# Swapping side chains in a nanobody against a PepSY domain

The target is a PepSY domain-containing protein from Bacillales: MYKKYKKIISEKHAQGIALKRVPGNIQDVDMELEYGVMFYKFYILTEDSKRFKVEVDATSGKILRVKQKKQDD

The starting binder is a nanobody: QVQLQESGGGLVQAGGSLRLSCAASGRTFSIYLIGWFRQAPGKEREFVATIDVGNDILYYTDSVKGRFTISRDNAKNTVYLQMNSLKPDDTAVYYCAAAVANRRGTISLRRFAYWGQGTQVTVSS

Co-folded model of the target and the binder:
């Protein structure tokens, strides 16, 4: 059996992608694996005090999800 | 509870090699991923490499691909990071981290993982 190699973009690169979509200040970051997909999860506080969660695919850099939070989860 | 112990760090000249080990103990059957992060002075901790429980998929950050090789010995519950062609930019404290599934089945490498105490790698020019 051959092993599969996956190249992971840097957290800084993924952060740039997330901040371009949702401008603000990074409050926290996680790296998660779900259903075979590795992704960065950025928690962003916008200038107008809205809280967003932005998920960026760690191999492709594609934005997977953008979700506005009502309150801290 | 899972405990992680890193070893193998040290001082090496640029172009040299080191092999890091991360030995896991405790409730190791709950571990889905073991990987390596590193933190250079004044910088945030960054992902380096991880290997899944099946030893089928190897993930590497872009800057180390082709130079670092992660491997796992399931019989010893130990993960290795072979670091070749080391550069001064690789200087950091290297941390082993183990991820377990949360209650929703999602695996977190940073917020919910177990961490070792770190091992220093210093690459001189």
């Amino acid at each position: 059996m051959y092993k599969k190699y996956k190249k992971i973009i840097s957290e800084k690169h993924a952060q740039g992608i997330a901040l371009k979509r949702v401008p603000g200040n990074i409050q926290d970051v996680d790296m998660e694996l779900e259903y075979g997909v590795m992704f960065y999860k950025f928690y962003i506080l916008t200038e107008d005090s809205k809280r967003f969660k932005v998920e960026v695919d760690a191999t492709s850099g594609k934005i997977l999800r953008v979700k506005q939070k009502k309150q801290d989860d | 509870q899972v405990q992680l112990q890193e070893s193998g760090g040290g001082l090496v000249q640029a172009g040299g090699s080191l092999r890091l080990s991360c030995a896991a103990s405790g409730r190791t059957f709950s571990i889905y991923l073991i990987g390596w992060f590193r933190q250079a002075p004044g910088k945030e901790r960054e992902f380096v490499a991880t290997i899944d429980v099946g030893n089928d998929i190897l993930y590497y950050t872009d800057s180390v691909k082709g130079r670092f090789t992660i491997s796992r010995d399931n019989a010893k519950n130990t993960v290795y990071l072979q670091m070749n062609s080391l550069k001064p930019d690789d200087t950091a404290v290297y941390y082993c981290a183990a991820a377990v599934a949360n209650r929703r089945g999602t695996i977190s490498l940073r917020r919910f993982a177990y961490w070792g105490q770190g091992t220093q790698v210093t690459v001189s020019s």

The binder's CDR2 and adjoining framework lie along the target's K4–I8 strand, while CDR3 meets its D28–E34 strand and helix residue E11. Numbering is sequential along each chain, not an antibody scheme.

All structures and binding outcomes here are computed, not measured. Each variant is compared with the parent sequence, the best design so far. Swapped residues are the binder's, and their contact partners are the target's.

## D56S

In CDR2, D56 forms a backbone hydrogen bond with target K4. With serine here, would the binder hold on more firmly?

No, less firmly, the model predicts. No reliable pose emerges, so the cause is unclear.

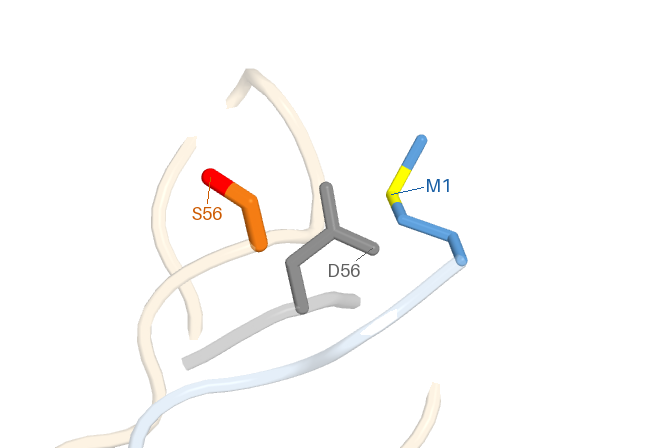
D56S near target M1, with the old side chain gray, the new one orange and target residues blue. In every panel, a dashed line is a polar contact in that particular model; the text follows the consensus of the predictions, so the two can differ.

## Y59S

Y59 in CDR2 rests against target K6, I8 and M38. Does serine favor binding or disfavor it?

It strongly disfavors predicted binding, and placement becomes uncertain. Serine is probably too small to cover the surface under the ring.

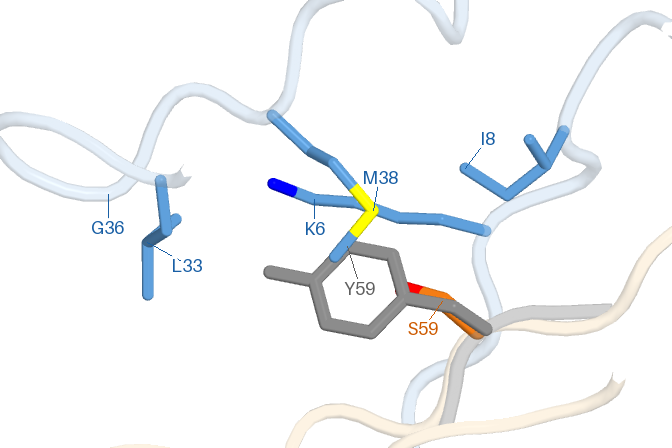
Y59S with target K6, I8 and M38.

## R111K

R111 in CDR3 forms a salt bridge with target D28, and touches and hydrogen-bonds to D30 and Y43. Should we expect lysine to improve the binder?

Yes, improvement is expected, and R111K joins the parent sequence. Lysine keeps the D28 and D30 contacts but leaves Y43. Its smaller charged tip may fit this acidic patch more easily.

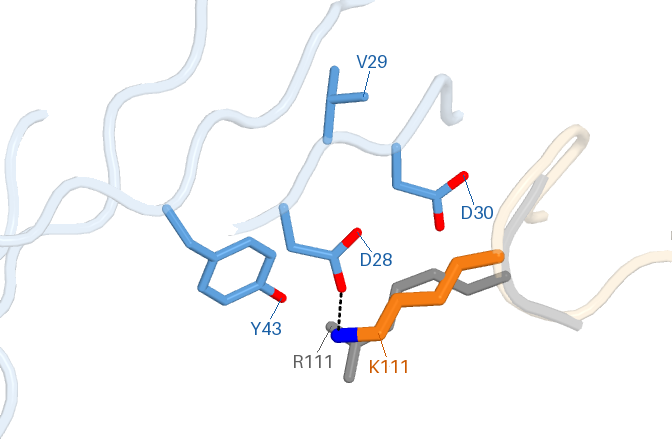
R111K with target D28, D30 and Y43.

## D56E, I57V and L109N

D56 now pairs with target K3, and I57 touches K4 and K6. In CDR3, L109 meets M31 and M38, bonding to M31's backbone. Does this variant hold on any differently?

Yes, its predicted hold is far weaker, with no dependable pose. Polar asparagine may suit the methionines poorly, but any of the swaps could contribute.

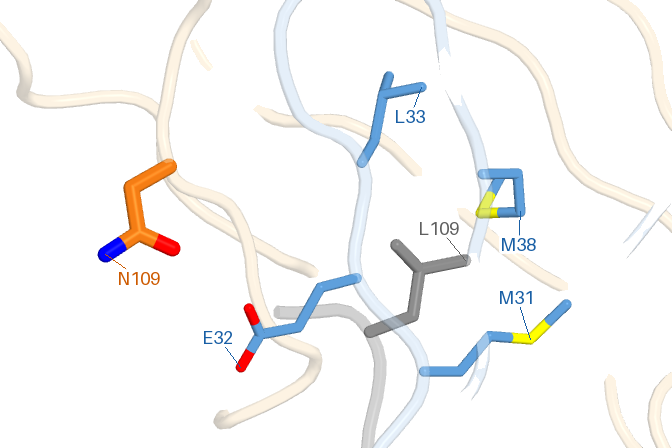
L109N laid onto the parent's pose, with target M31 and M38.

## L58I

L58 in CDR2 touches target K3 and Y5 and bonds to the backbone of K4 and K6. Would isoleucine grip more firmly?

Yes, more firmly in the prediction, so L58I is kept. Only the K3 contact goes. Isoleucine branches close to the backbone and favors strands, which may steady the pairing.

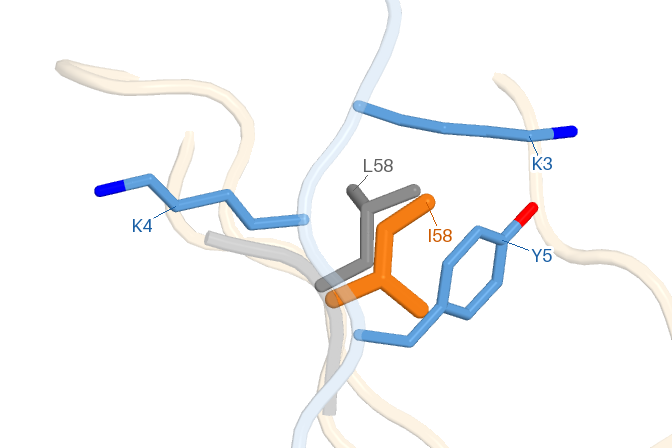
L58I with target K3, K4 and Y5.

## T50I, I58M and S108R

T50 in CDR2 grazes target M38, I58 lies against Y5, and S108 in CDR3 hydrogen-bonds to D30. Do these swaps favor binding?

They heavily disfavor it in the model. I50 and M58 keep the old contacts, while R108 trades D30 for a salt bridge with E32. Binder R110 also loses D30, and I107 stops nestling against target L33. The long arginine may unsettle CDR3, though it is not tested alone.

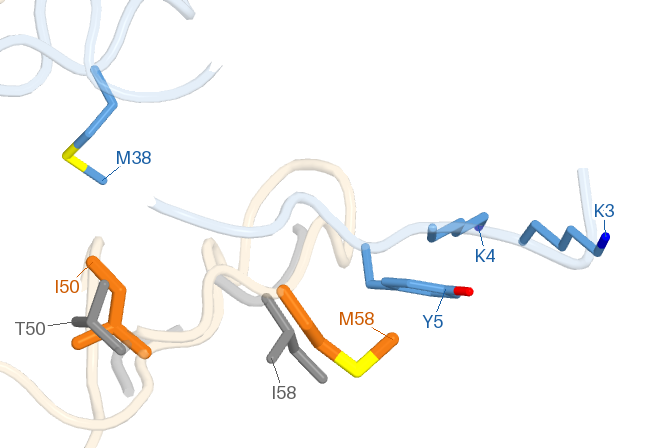
I58M and T50I with target Y5 and M38.

## T106V

T106 in CDR3 leans on target E32. Should we expect valine to be an improvement?

No, expect no meaningful change, and the parent sequence stays. Similarly shaped valine still meets E32, suggesting that the hydroxyl adds little.

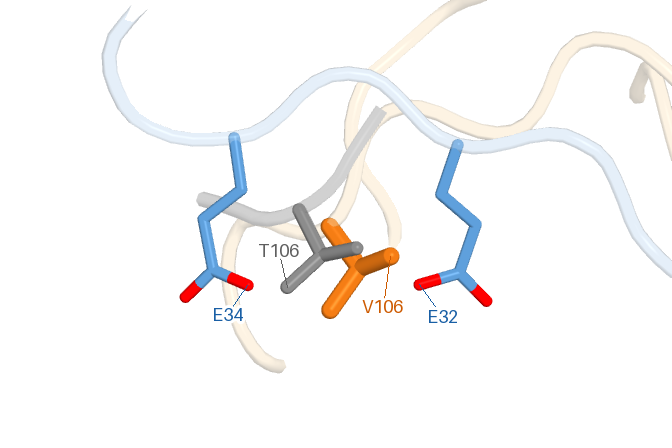
T106V with target E32 and E34.

## D52L

D52 in CDR2 only brushes target L33. Does leucine change the binder's hold?

Yes, it loses much of its predicted hold and has no clear pose. So light a contact explains little; aspartate may help shape the loop.

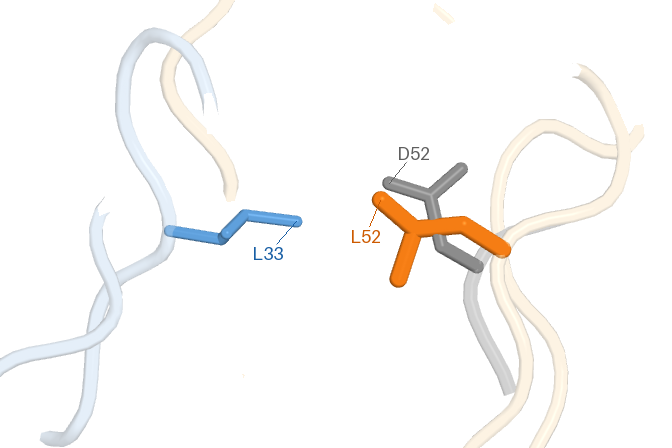
D52L beside target L33.

## K111R

K111 forms a salt bridge with target D28 and a hydrogen bond to D30. With arginine restored, would the binder hold more firmly?

No, far less firmly, by prediction. Arginine only skims D30, binder I107 loses its side-chain contact with target L33, and binder K65 nears the like-charged target K7. Both directions of this swap suggest that lysine fits better.

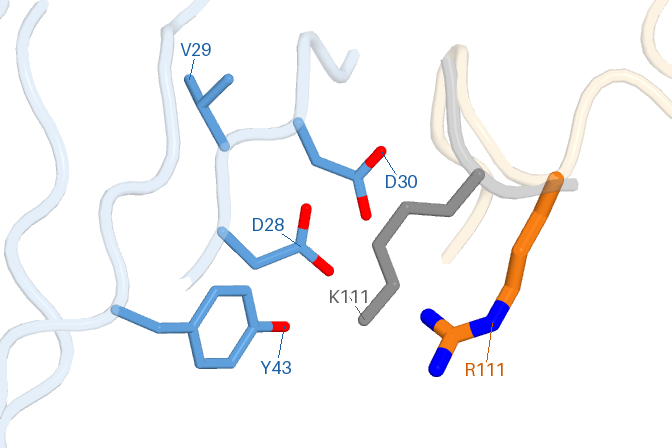
K111R with target D28, D30 and Y43.

## D56Y, Y59D and T106N

D56 grazes target K4, Y59 covers K6, I8 and M38, and T106 meets E32. Does this combination favor binding or disfavor it?

It sharply disfavors modelled binding, leaving no credible pose. Losing the ring at 59 is a plausible cause, given Y59S, but is not isolated here.

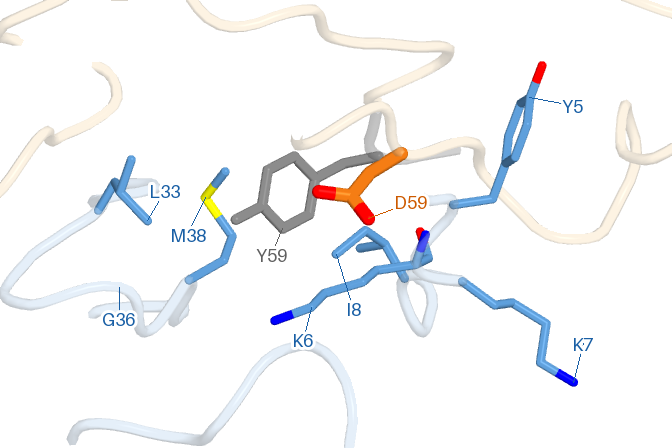
Y59D laid onto the parent's pose, with target K6, I8 and M38.

## I57V, I58V and I107L

I57 and I58 line the target's K4–K6 stretch, while I107 in CDR3 meets target L33 through both backbone and side chain. Should we expect improvement?

No, expect a steep decline. The valines keep their contacts, but L107 has no lasting partner, T106 leaves target E32, and K111 loses its bonds to D28 and D30. The damage centers on CDR3, casting suspicion on I107L without proving it responsible.

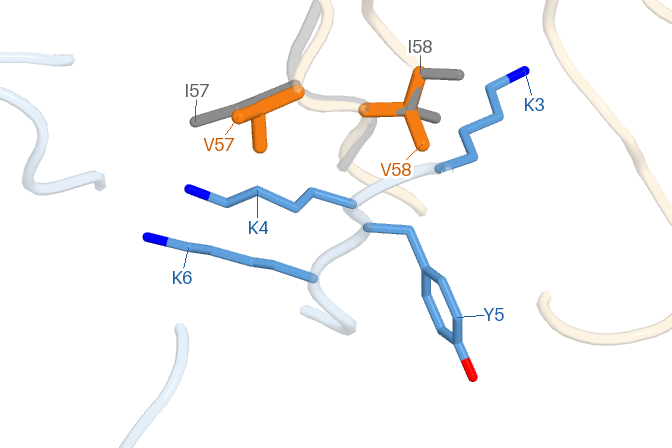
I58V and I57V with target K4, Y5 and K6.

## N55I

N55 in CDR2 has no persistent target contact. Does isoleucine make any difference?

Yes, the predicted hold weakens greatly. I55 finds no partner either, yet I57 leaves target K4, T106 shifts from E32 to E34, and K111 loses its D30 hydrogen bond. Asparagine may permit a turn that isoleucine resists.

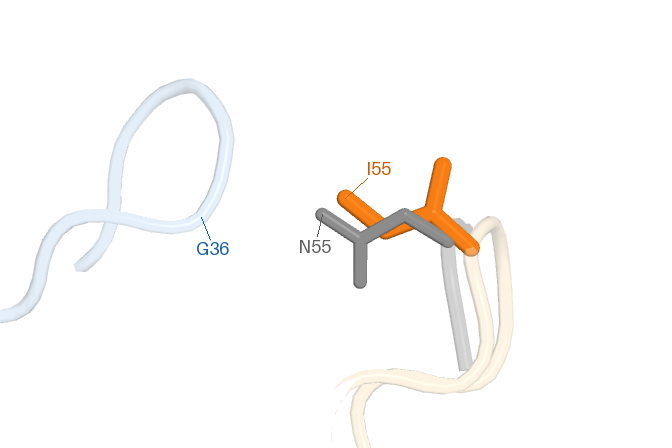
N55I near target G36, with the old binder laid onto the new pose.

## D56Y

D56 touches target K4 only lightly. With tyrosine as the sole swap, would the grip be firmer?

No, it is predicted to be less firm. The ring still just grazes K4, and binder I57 loses that residue, so the added bulk apparently buys nothing.

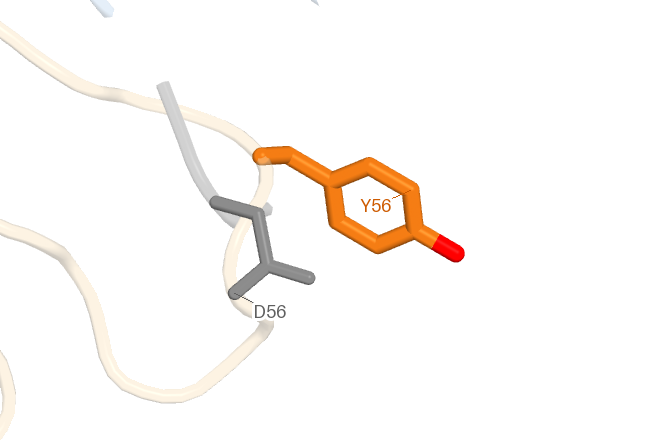
D56Y, with no target residue close enough to draw.

## L109V

L109 sits against target M31 and bonds to its backbone. Does valine favor binding?

It disfavors predicted binding. V109 keeps no steady contact, and K111 loses its hydrogen bond to target D30. Valine is probably too short to seat this part of CDR3.

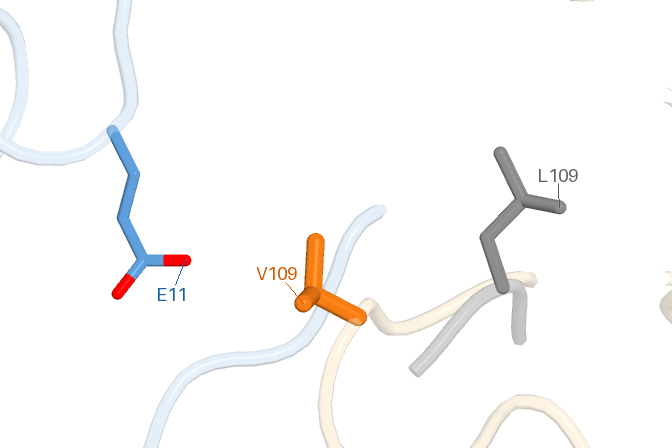
L109V near target E11, with the old binder laid onto the new pose.

## T50D

T50 makes only glancing contact with target M38. Should we expect aspartate to improve matters?

No, expect a large decline, with no trustworthy pose. A charge may be costly in this sheltered spot beside methionine.

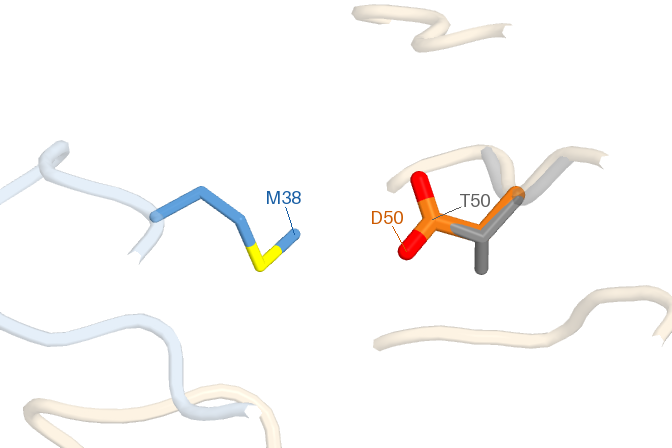
T50D laid onto the parent's pose, with target M38.

## Y32A, I57T and T106V

Y32 in CDR1 has no regular partner, I57 touches target K4 and K6, and T106 touches E32. Does this variant hold on any differently?

Yes, it is predicted to hold on better, and all three swaps enter the parent sequence. A32 stays clear of the target, T57 keeps both lysines, and V106 adds E34. T106V alone made little difference, so the gain probably involves the other swaps or the combination.

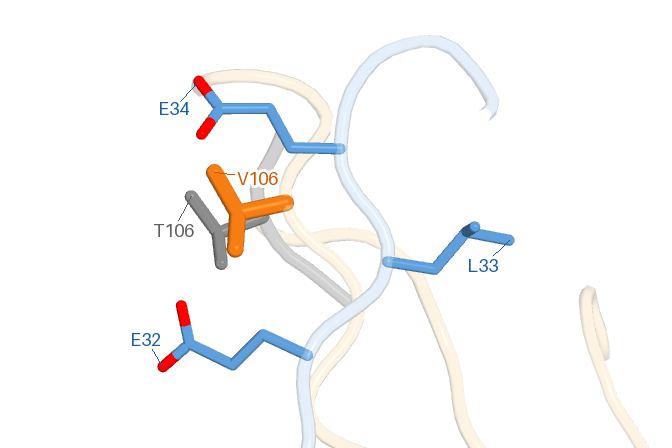
T106V with target E32, L33 and E34.

## D56E

D56 brushes target K3 and K4. Would the longer glutamate hold more firmly?

No, less firmly in the model, with the same faint contacts. These do not explain the loss. As serine and tyrosine also fall short, aspartate may best suit the loop's shape.

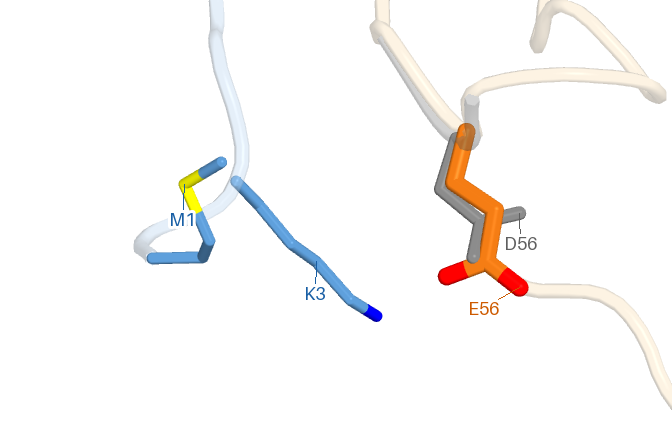
D56E with target M1 and K3.

## L33V, I58T and S108D

Binder L33 in CDR1 meets target L33, I58 lies against Y5, and S108 hydrogen-bonds to D30. Do these swaps favor binding or disfavor it?

They strongly disfavor computed binding, and the pose is unresolved. Repulsion between D108 and target D30 could contribute, as could reduced hydrophobic contact at 33 and 58.

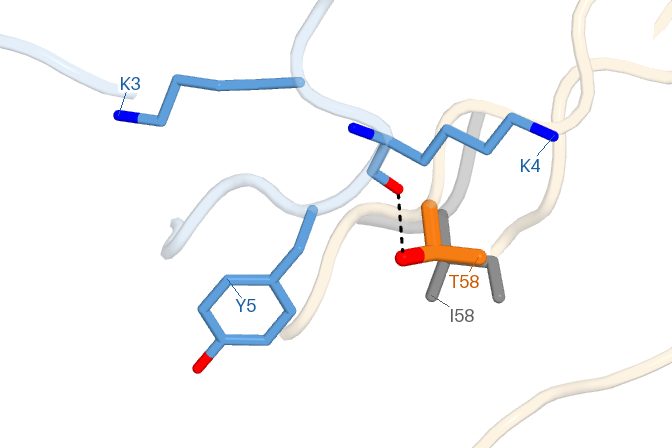
I58T with target K3, K4 and Y5.

## T57S, L109V and K111Q

T57 touches target K4 and K6, L109 meets M31, E32 and M38, and K111 pairs with D28 and D30. Should we expect improvement?

No, expect a severe decline, without a convincing pose. L109V is already unfavorable alone, and neutral glutamine cannot form the D28 salt bridge, which may deepen the loss.

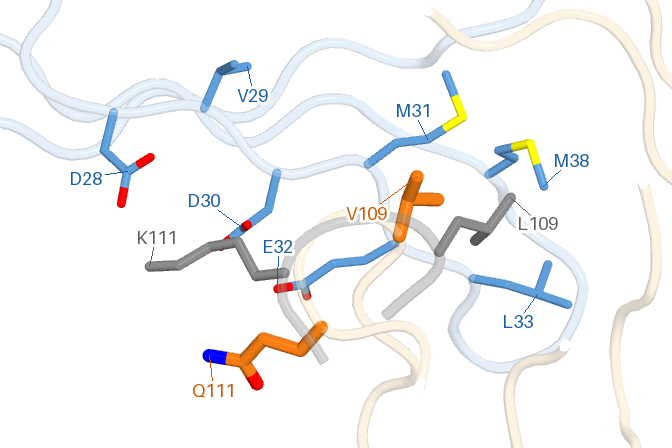
L109V and K111Q laid out with target D28, D30, M31 and M38.

## What the target wants

The best design carries Y32A, I57T, L58I, T106V and R111K: QVQLQESGGGLVQAGGSLRLSCAASGRTFSIALIGWFRQAPGKEREFVATIDVGNDTIYYTDSVKGRFTISRDNAKNTVYLQMNSLKPDDTAVYYCAAAVANRRGVISLRKFAYWGQGTQVTVSS

Its predicted binding is far better than the start's, with moderate confidence in the interface.

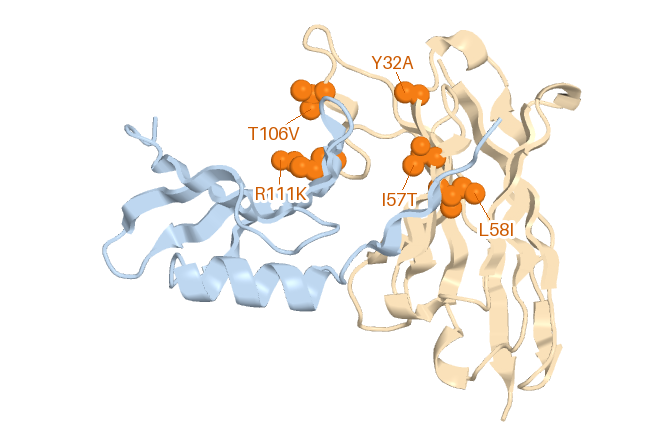
The final complex, target pale blue and binder pale orange, with changed side chains as orange spheres.

The predictions favor backbone pairing with both target strands. Along K4–I8, they prefer strand-forming isoleucine at binder position 58 and a broad tyrosine at 59. Binder F47, Y60 and D62 also hold this side, though none is varied.

Along D28–E34, they favor hydrophobic I107 against target L33, the reach of L109 over M31 and M38, and lysine rather than arginine at 111 beside D28 and D30. Small, polar S108 bonds to D30 and is replaced only within unfavorable combinations. The unvaried R110 pairs with target E11, while position 106 accepts threonine or valine.

The predictions discourage shrinking binder Y59 or L109, placing an acid at 50, and replacing D52, N55 or D56. These CDR2 residues touch the target little, but may shape the loop that does.